The target is a DUF306 domain-containing protein from Sphingomonas pseudosanguinis.

Target sequence: MKCKLLLLCLLASCGSQEREVWTSVAMDGRRRSGFEIVTQDGQIVAGFDGCNRWAVSAQKDMINTELEECASDPLRAAYWALVRDGGAKPVRQERQLLLRRSGHQGIFIPKQ

Starting nanobody, numbered sequentially along the chain: EVQLVESGGGQVETGGSLRLSCQASGSTDDVNQYAWFRQRPGKEREFVATIVVPSGGTTYGSSVKGRFTISRDNAKSTVYLQMNSLKPEDTAVYYCYAWSFEGTSWGQGTQVTVSS

In silico complex, binder last:
């Protein structure tokens, strides 16, 4: 009878409460703030590319949700190399999230 | 980069129809999403419709939903806007927009005028 709390905890854990927002501090060895990623259950599911917010839909499309005009930014290509098409596998080290893929790297910290 | 050229604008009576085309060229394989915007006289540019390239999913502005249809011919790198049941309020310059992972592009616009 007193297992209702355990069942609720199991359901809450299975429903995954690990949605976290991260902001960049470095990209390709250069200090850069303003990029964001959102993780859910260790998967990259949304973010901000310095210009437009985006999210992964139920169909696994990466959808630009703002459709803004963007100034040229050479580090945006590095950001997308890390996050597009399922993204690099994130590596958590203490309070940082590290991404590496295709010769690019990004260091992110929790966004408040 | 991606270049966009709109065509198909013109003058049409209230209740009529027009089909706009947007021809994309250049790095079109990198485009993930296309959209139509419009700018009515004295107003800011506003969203009309968007299509996501991989799935073909579409979304519409509330003022045009049910009357306008965005579509794409992948083989021709062309995006369309079918505009039905046109109203004087639809009079605007219509712009094609493309979003790729390398950047954004706009066309020059095409004028649509809906007469009473």
């Amino acid at each position: 009878m007193k297992c209702k709390l355990l069942l609720l905890c199991l359901l809450a854990s299975c429903g995954s409460q690990e949605r976290e927002v991260w902001t960049s501090v470095a990209m390709d060895g250069r200090r850069r703030s303003g990029f964001e990623i959102v993780t859910q259950d260790g998967q990259i599911v949304a973010g901000f590319d310095g210009c437009n917010r985006w999210a992964v839909s139920a169909q696994k499309d990466m959808i630009n949700t703002e459709l803004e005009e963007c100034a040229s930014d050479p580090l945006r290509a590095a950001y997308w190399a890390l996050v597009r098409d399922g993204g690099a596998k994130p590596v958590r080290q203490e309070r940082q999230l590290l991404l590496r893929r295709s010769g690019h790297q990004g260091i992110f910290i929790p966004k408040q | 980069e991606v270049q966009l050229v709109e065509s198909g604008g013109g003058q049409v009576e209230t209740g009529g129809s027009l089909r706009l085309s947007c021809q994309a060229s250049g790095s079109t394989d990198d485009v993930n999403q296309y959209a139509w915007f419009r700018q009515r006289p004295g107003k800011e540019r506003e969203f009309v419709a968007t299509i996501v390239v991989p799935s073909g999913g579409t979304t519409y502005g509330s003022s045009v939903k049910g009357r306008f249809t965005i579509s794409r011919d992948n083989a021709k790198s062309t995006v369309y806007l079918q505009m039905n049941s046109l109203k004087p309020e639809d009079t605007a310059v219509y712009y094609c927009y493309a979003w790729s992972f390398e950047g954004t592009s706009w066309g020059q616009g095409t004028q649509v005028t809906v007469s009473s």

Every structure and binding effect here is computed rather than measured, so however believable it seems, it remains a prediction.

## Round 1

We begin with N32M and Y97S, and the pair ranks far below the starting design. The binder's N32 and Y97 hydrogen-bond to the target backbone at M62 and E68, respectively, and both bonds disappear. Methionine settles against target M62 and W80, but serine only grazes target L67, where the tyrosine was packed. The new packing apparently cannot repay those losses.

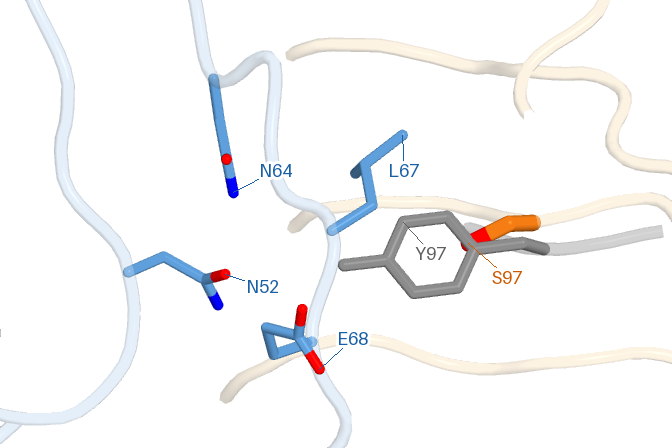
Y97S beside target N64, L67 and E68, with the old side chain gray, the new one orange and target residues blue. Here and below, any dashes link polar atoms that lie close in one sampled model; the text counts only contacts that most of the models share.

## Round 2

Y97N with F101Y gives a large predicted loss. Asparagine at binder position 97 hardly reaches target L67 and drops the bond to E68. The new tyrosine at 101 keeps target W80 and R84 but leaves M62, and the binder's T104 lets go of target C70. Either change could be responsible.

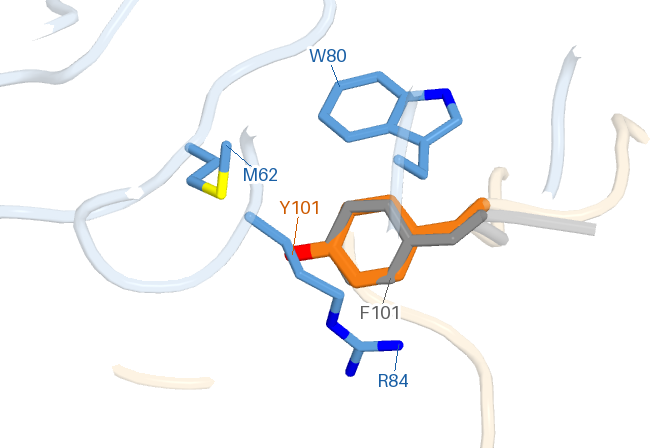
F101Y with target M62, W80 and R84.

## Round 3

Next come W99K and S100T, predicted to be strongly deleterious. In the parent, W99 lies against target N64 and W80, while S100 has no consistent partner. The variant cannot be placed reliably on the target, so we can only infer that a flexible, charged lysine is a poor substitute for a broad ring.

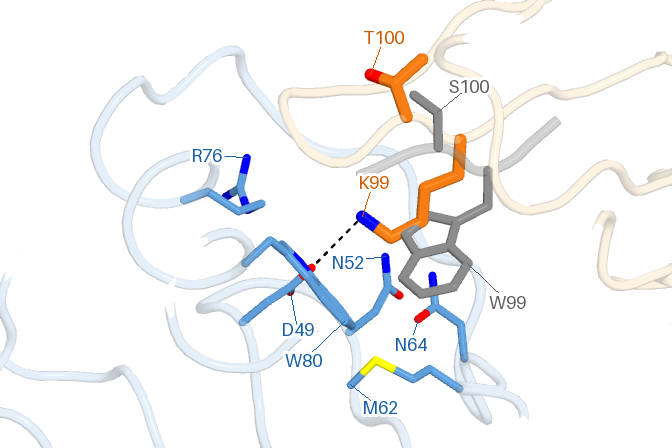
W99K and S100T near target M62, N64 and W80.

## Round 4

With N32S and V52A, the design ranks lower than the parent. Both binder side chains get shorter: serine loses the hydrogen bond to the target's M62 backbone, and alanine keeps valine's contact with target D61 but gives up I63. Reach seems to matter along this target strand.

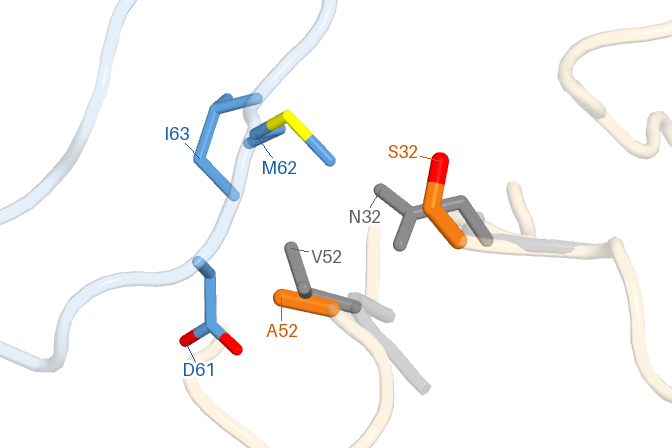
V52A and N32S beside target D61, M62 and I63.

## Round 5

Y97D and F101G come out far behind in the prediction. They remove the binder rings that meet target L67 on one hand and M62, W80 and R84 on the other. No dependable arrangement emerges, plausibly because a carboxylate and a bare backbone cannot cover these largely nonpolar surfaces.

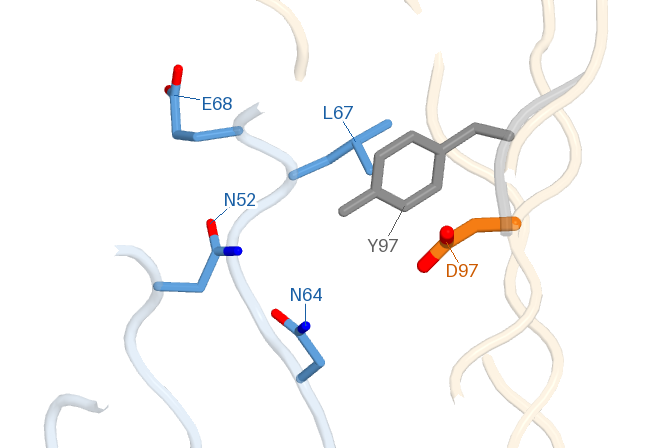
Y97D with target N64, L67 and E68.

## Round 6

Now we take P54T with Y97W, and the predicted loss is large. The parent's P54 only brushes target D61, so suspicion falls on position 97. Tryptophan is aromatic, but it is bulkier than tyrosine and lacks its hydroxyl. With the variant's placement uncertain, poor fit remains a guess.

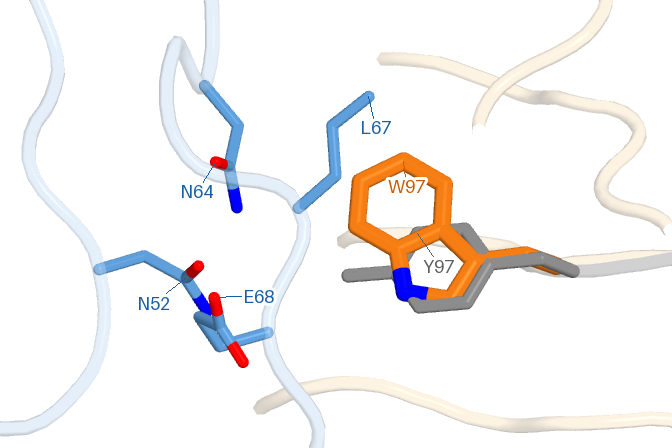
Y97W near target N52, N64, L67 and E68.

## Round 7

Q33K together with Y97S ranks much lower. The parent's Q33 rests on target N64 and hydrogen-bonds to its backbone, an amide interaction that lysine may not reproduce. There is no trustworthy model of this complex, and since Y97S also features in round 1's loss, we learn little about lysine itself.

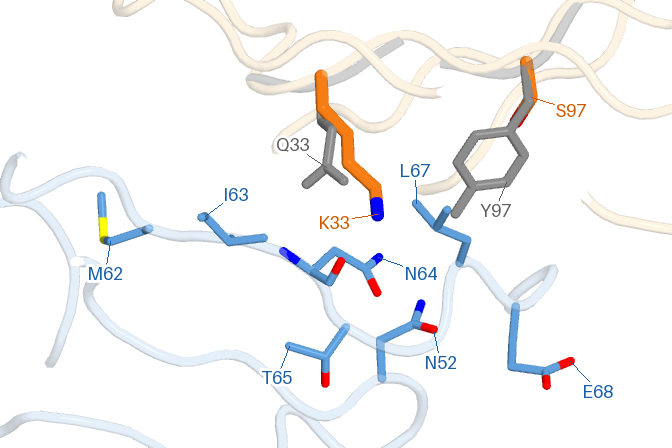
Q33K and Y97S, laid onto the parent's pose, with target I63, N64, L67 and E68.

## Round 8

D30E and E102W are predicted to be beneficial, and both enter the new parent. Binder position 30 has no stable contact before or after. At 102, an unengaged glutamate becomes a tryptophan lying against R76 and A77 on a target helix. That added packing is the likelier explanation, although the changes are not tested separately.

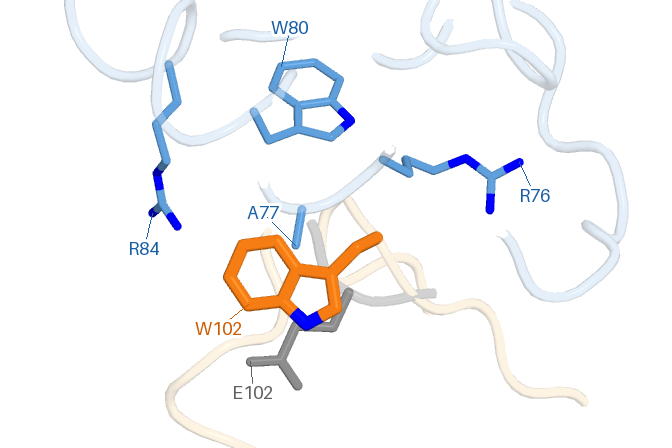
E102W with target R76, A77, W80 and R84.

## Round 9

On this new parent, F101E and W102Y bring a heavy predicted loss. The binder's F101 and W102 together cover target M62, R76, A77, W80 and R84, and the variant finds no convincing position. Glutamate might seem a partner for target R84, but placing a charge beside M62 and W80 probably costs too much.

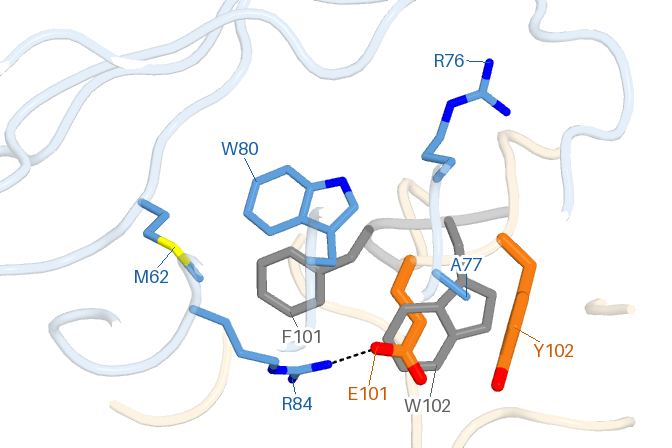
F101E and W102Y near target M62, R76, A77, W80 and R84.

## Round 10

N32D plus S55R falls far behind in the prediction. Arginine replaces serine's hydrogen bonds to target D61 with a salt bridge. Aspartate, which cannot donate a hydrogen bond as asparagine does, loses target M62. The binder also shifts, breaking its Y97 bond to target E68 and its W99 contact with target W80. A salt bridge has to be judged alongside everything else that moves.

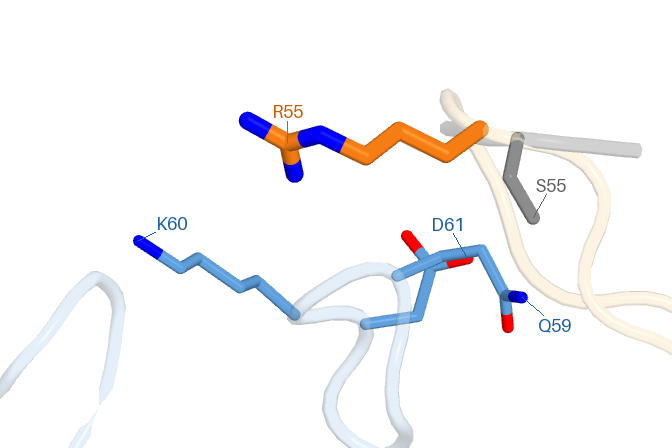
S55R beside target Q59, K60 and D61.

## Round 11

For N32V and P54N, the ranking is much lower. Valine has no polar side-chain group, and the bond to the target's M62 backbone goes. Binder position 54 still only skims target D61. Farther away, the binder's Q33 and W102 lose packing against target N64 and R76, respectively, suggesting that the disturbance spreads.

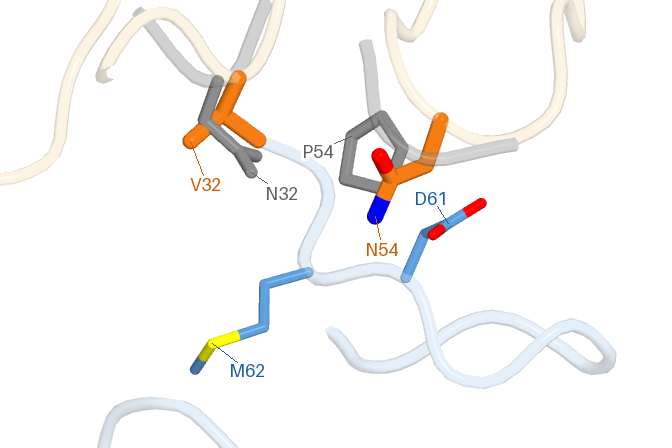
N32V and P54N with target D61 and M62.

## Round 12

S55N and F101M are predicted to be highly deleterious. Methionine meets the same target residues as phenylalanine, M62, W80 and R84, though perhaps less snugly. The clearer difference is at target D61, which loses its hydrogen bonds to binder position 55 and its packing with binder V52. Small serine may simply fit there better.

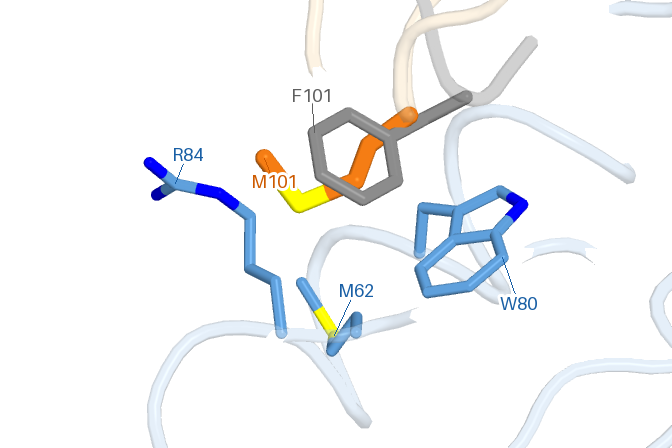
F101M among target M62, W80 and R84.

## Round 13

Combining P54R with Y97N produces another large predicted loss. In this parent, Y97 hydrogen-bonds to target N64 as well as the E68 backbone, while leaning on L67. Asparagine is probably too short to do all that. The modelled complex is too uncertain to say whether the arginine finds target D61.

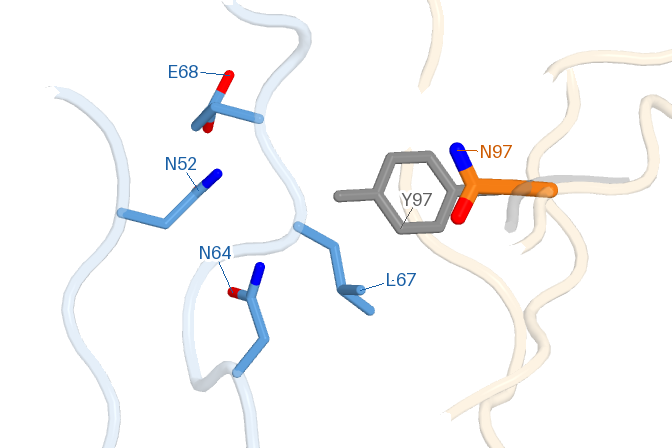
Y97N near target N64, L67 and E68.

## Round 14

W102F and T104L rank far below the parent. Phenylalanine abandons target R76 and A77 and makes only glancing contact with R84. Leucine lies against target E69 and C70, but threonine's hydrogen bond to the C70 backbone is gone. Lost packing, the missing hydroxyl, or both could explain the result.

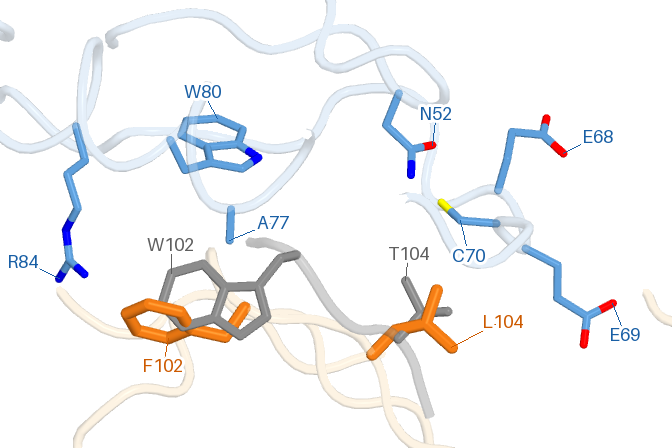
T104L and W102F with target E69, C70, A77 and R84.

## Round 15

D29F with G103Y comes out ahead in the prediction, and we carry both forward. Neither binder position holds a steady contact with the target, before or after, so the contacts do not explain this gain. An effect on loop shape is possible, since replacing glycine restricts the backbone.

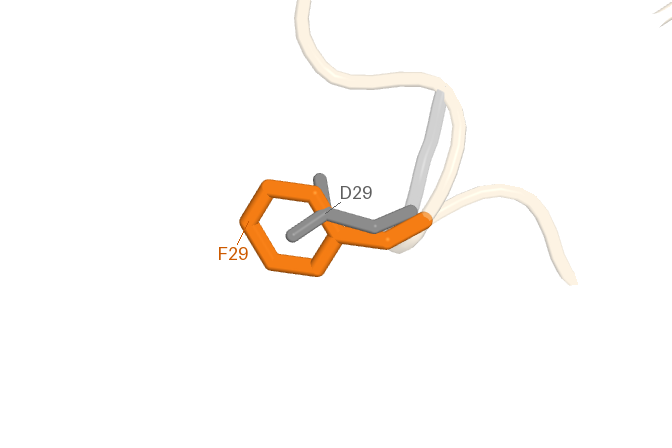
D29F, with no target residue close enough to be drawn.

## Round 16

The prediction for T50I and Y97L is strongly deleterious. The parent's T50 lightly touches target L67, so more hydrocarbon around that leucine sounds reasonable. Yet the variant has no well-defined binding position. Leucine at 97 cannot supply tyrosine's hydrogen bonds to target N64 and E68, which may be part of the cost.

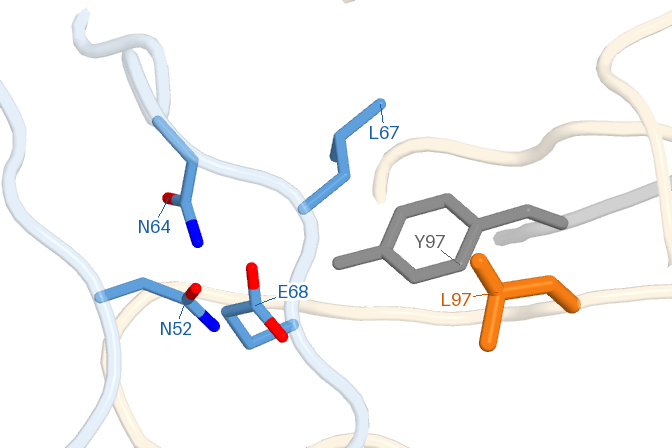
Y97L beside target N64, L67 and E68.

## Round 17

G57S and W102I give a predicted gain, and this variant becomes the parent. The new serine just reaches target D61. Isoleucine sits on target A77 alone, whereas tryptophan in the preceding parent spans R76, A77 and W80. Contacts offer no clear explanation, though a compact nonpolar group may be enough beside that small alanine.

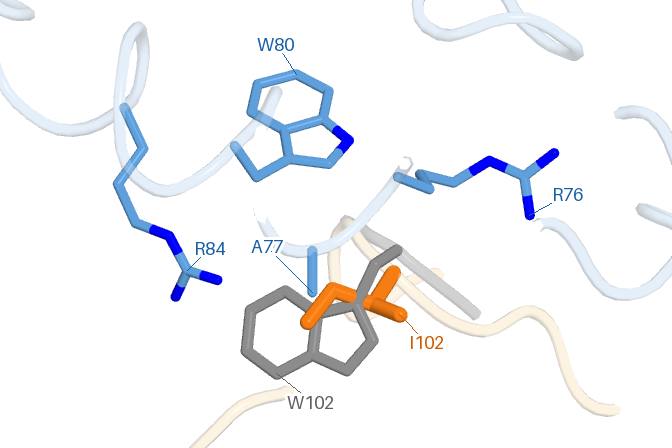
W102I with target R76, A77, W80 and R84.

## Round 18

T50S paired with Y97F ranks lower. Phenylalanine preserves the packing against target L67 and E68 but loses the hydrogen bonds to N64 and the E68 backbone. Serine gives up a faint contact with target L67, and the binder's Q33 and T104 also lose packing. The drop is milder than in earlier rounds changing Y97, suggesting that ring and hydroxyl both contribute.

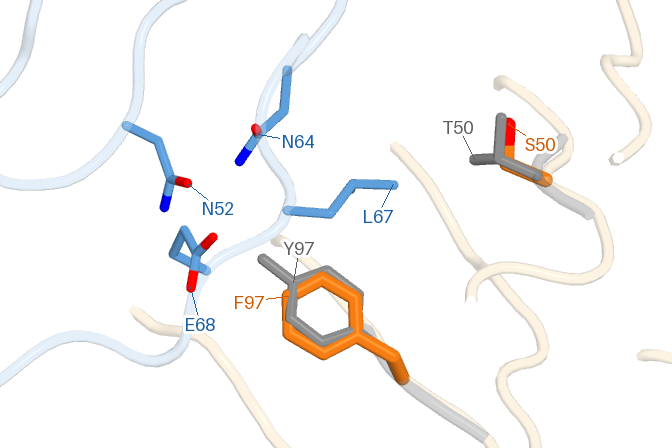
Y97F and T50S near target N64, L67 and E68.

## Round 19

W99I and F101M land far behind in the prediction. Both parent rings press against target W80, with W99 also covering target I63 and N64, and F101 covering M62 and R84. The replacements are hydrophobic, yet no reliable complex results, so ring size and shape probably matter too.

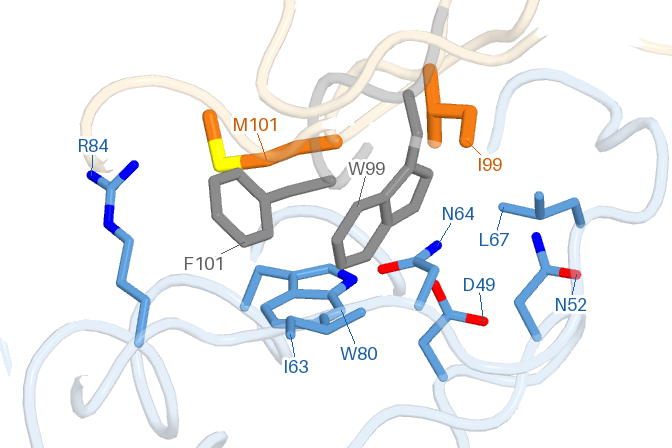
F101M and W99I with target I63, N64, W80 and R84.

## What the predictions favor

The best design is the one from round 17. It carries D29F, D30E, G57S, E102I (by way of tryptophan) and G103Y, and ranks far above the start in the prediction.

Final sequence: EVQLVESGGGQVETGGSLRLSCQASGSTFEVNQYAWFRQRPGKEREFVATIVVPSGSTTYGSSVKGRFTISRDNAKSTVYLQMNSLKPEDTAVYYCYAWSFIYTSWGQGTQVTVSS

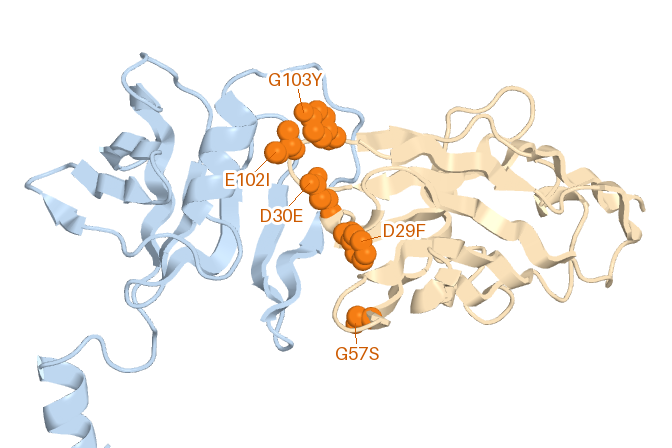
The final complex, with the target pale blue, the binder pale orange and side chains that differ from the start as orange spheres.

So what does this target want? Because the changes come in pairs, each preference is an inference. The predictions favor an aromatic core in the binder's CDR3: Y97 to cover target L67 and hydrogen-bond to N64 and E68, and W99 and F101 to meet target W80 and the strand from M62 to N64. The binder's framework adds F37 and F47 against target L67 and W106 against target E69, though these are never varied.

Around that core, they favor neutral polar side chains, with binder N32, Q33 and T104 bonding to the target backbone at M62, N64 and C70, and binder S55 bonding to target D61. Nonpolar side chains suit binder position 52, where valine reaches target I63, and position 102, where isoleucine or tryptophan meets target A77.

The predictions argue against shrinking or charging the core rings, and against trading established hydrogen bonds for bulk or a salt bridge. Every predicted gain comes from positions with no steady target contact at the start, so keep the core and explore around its edges.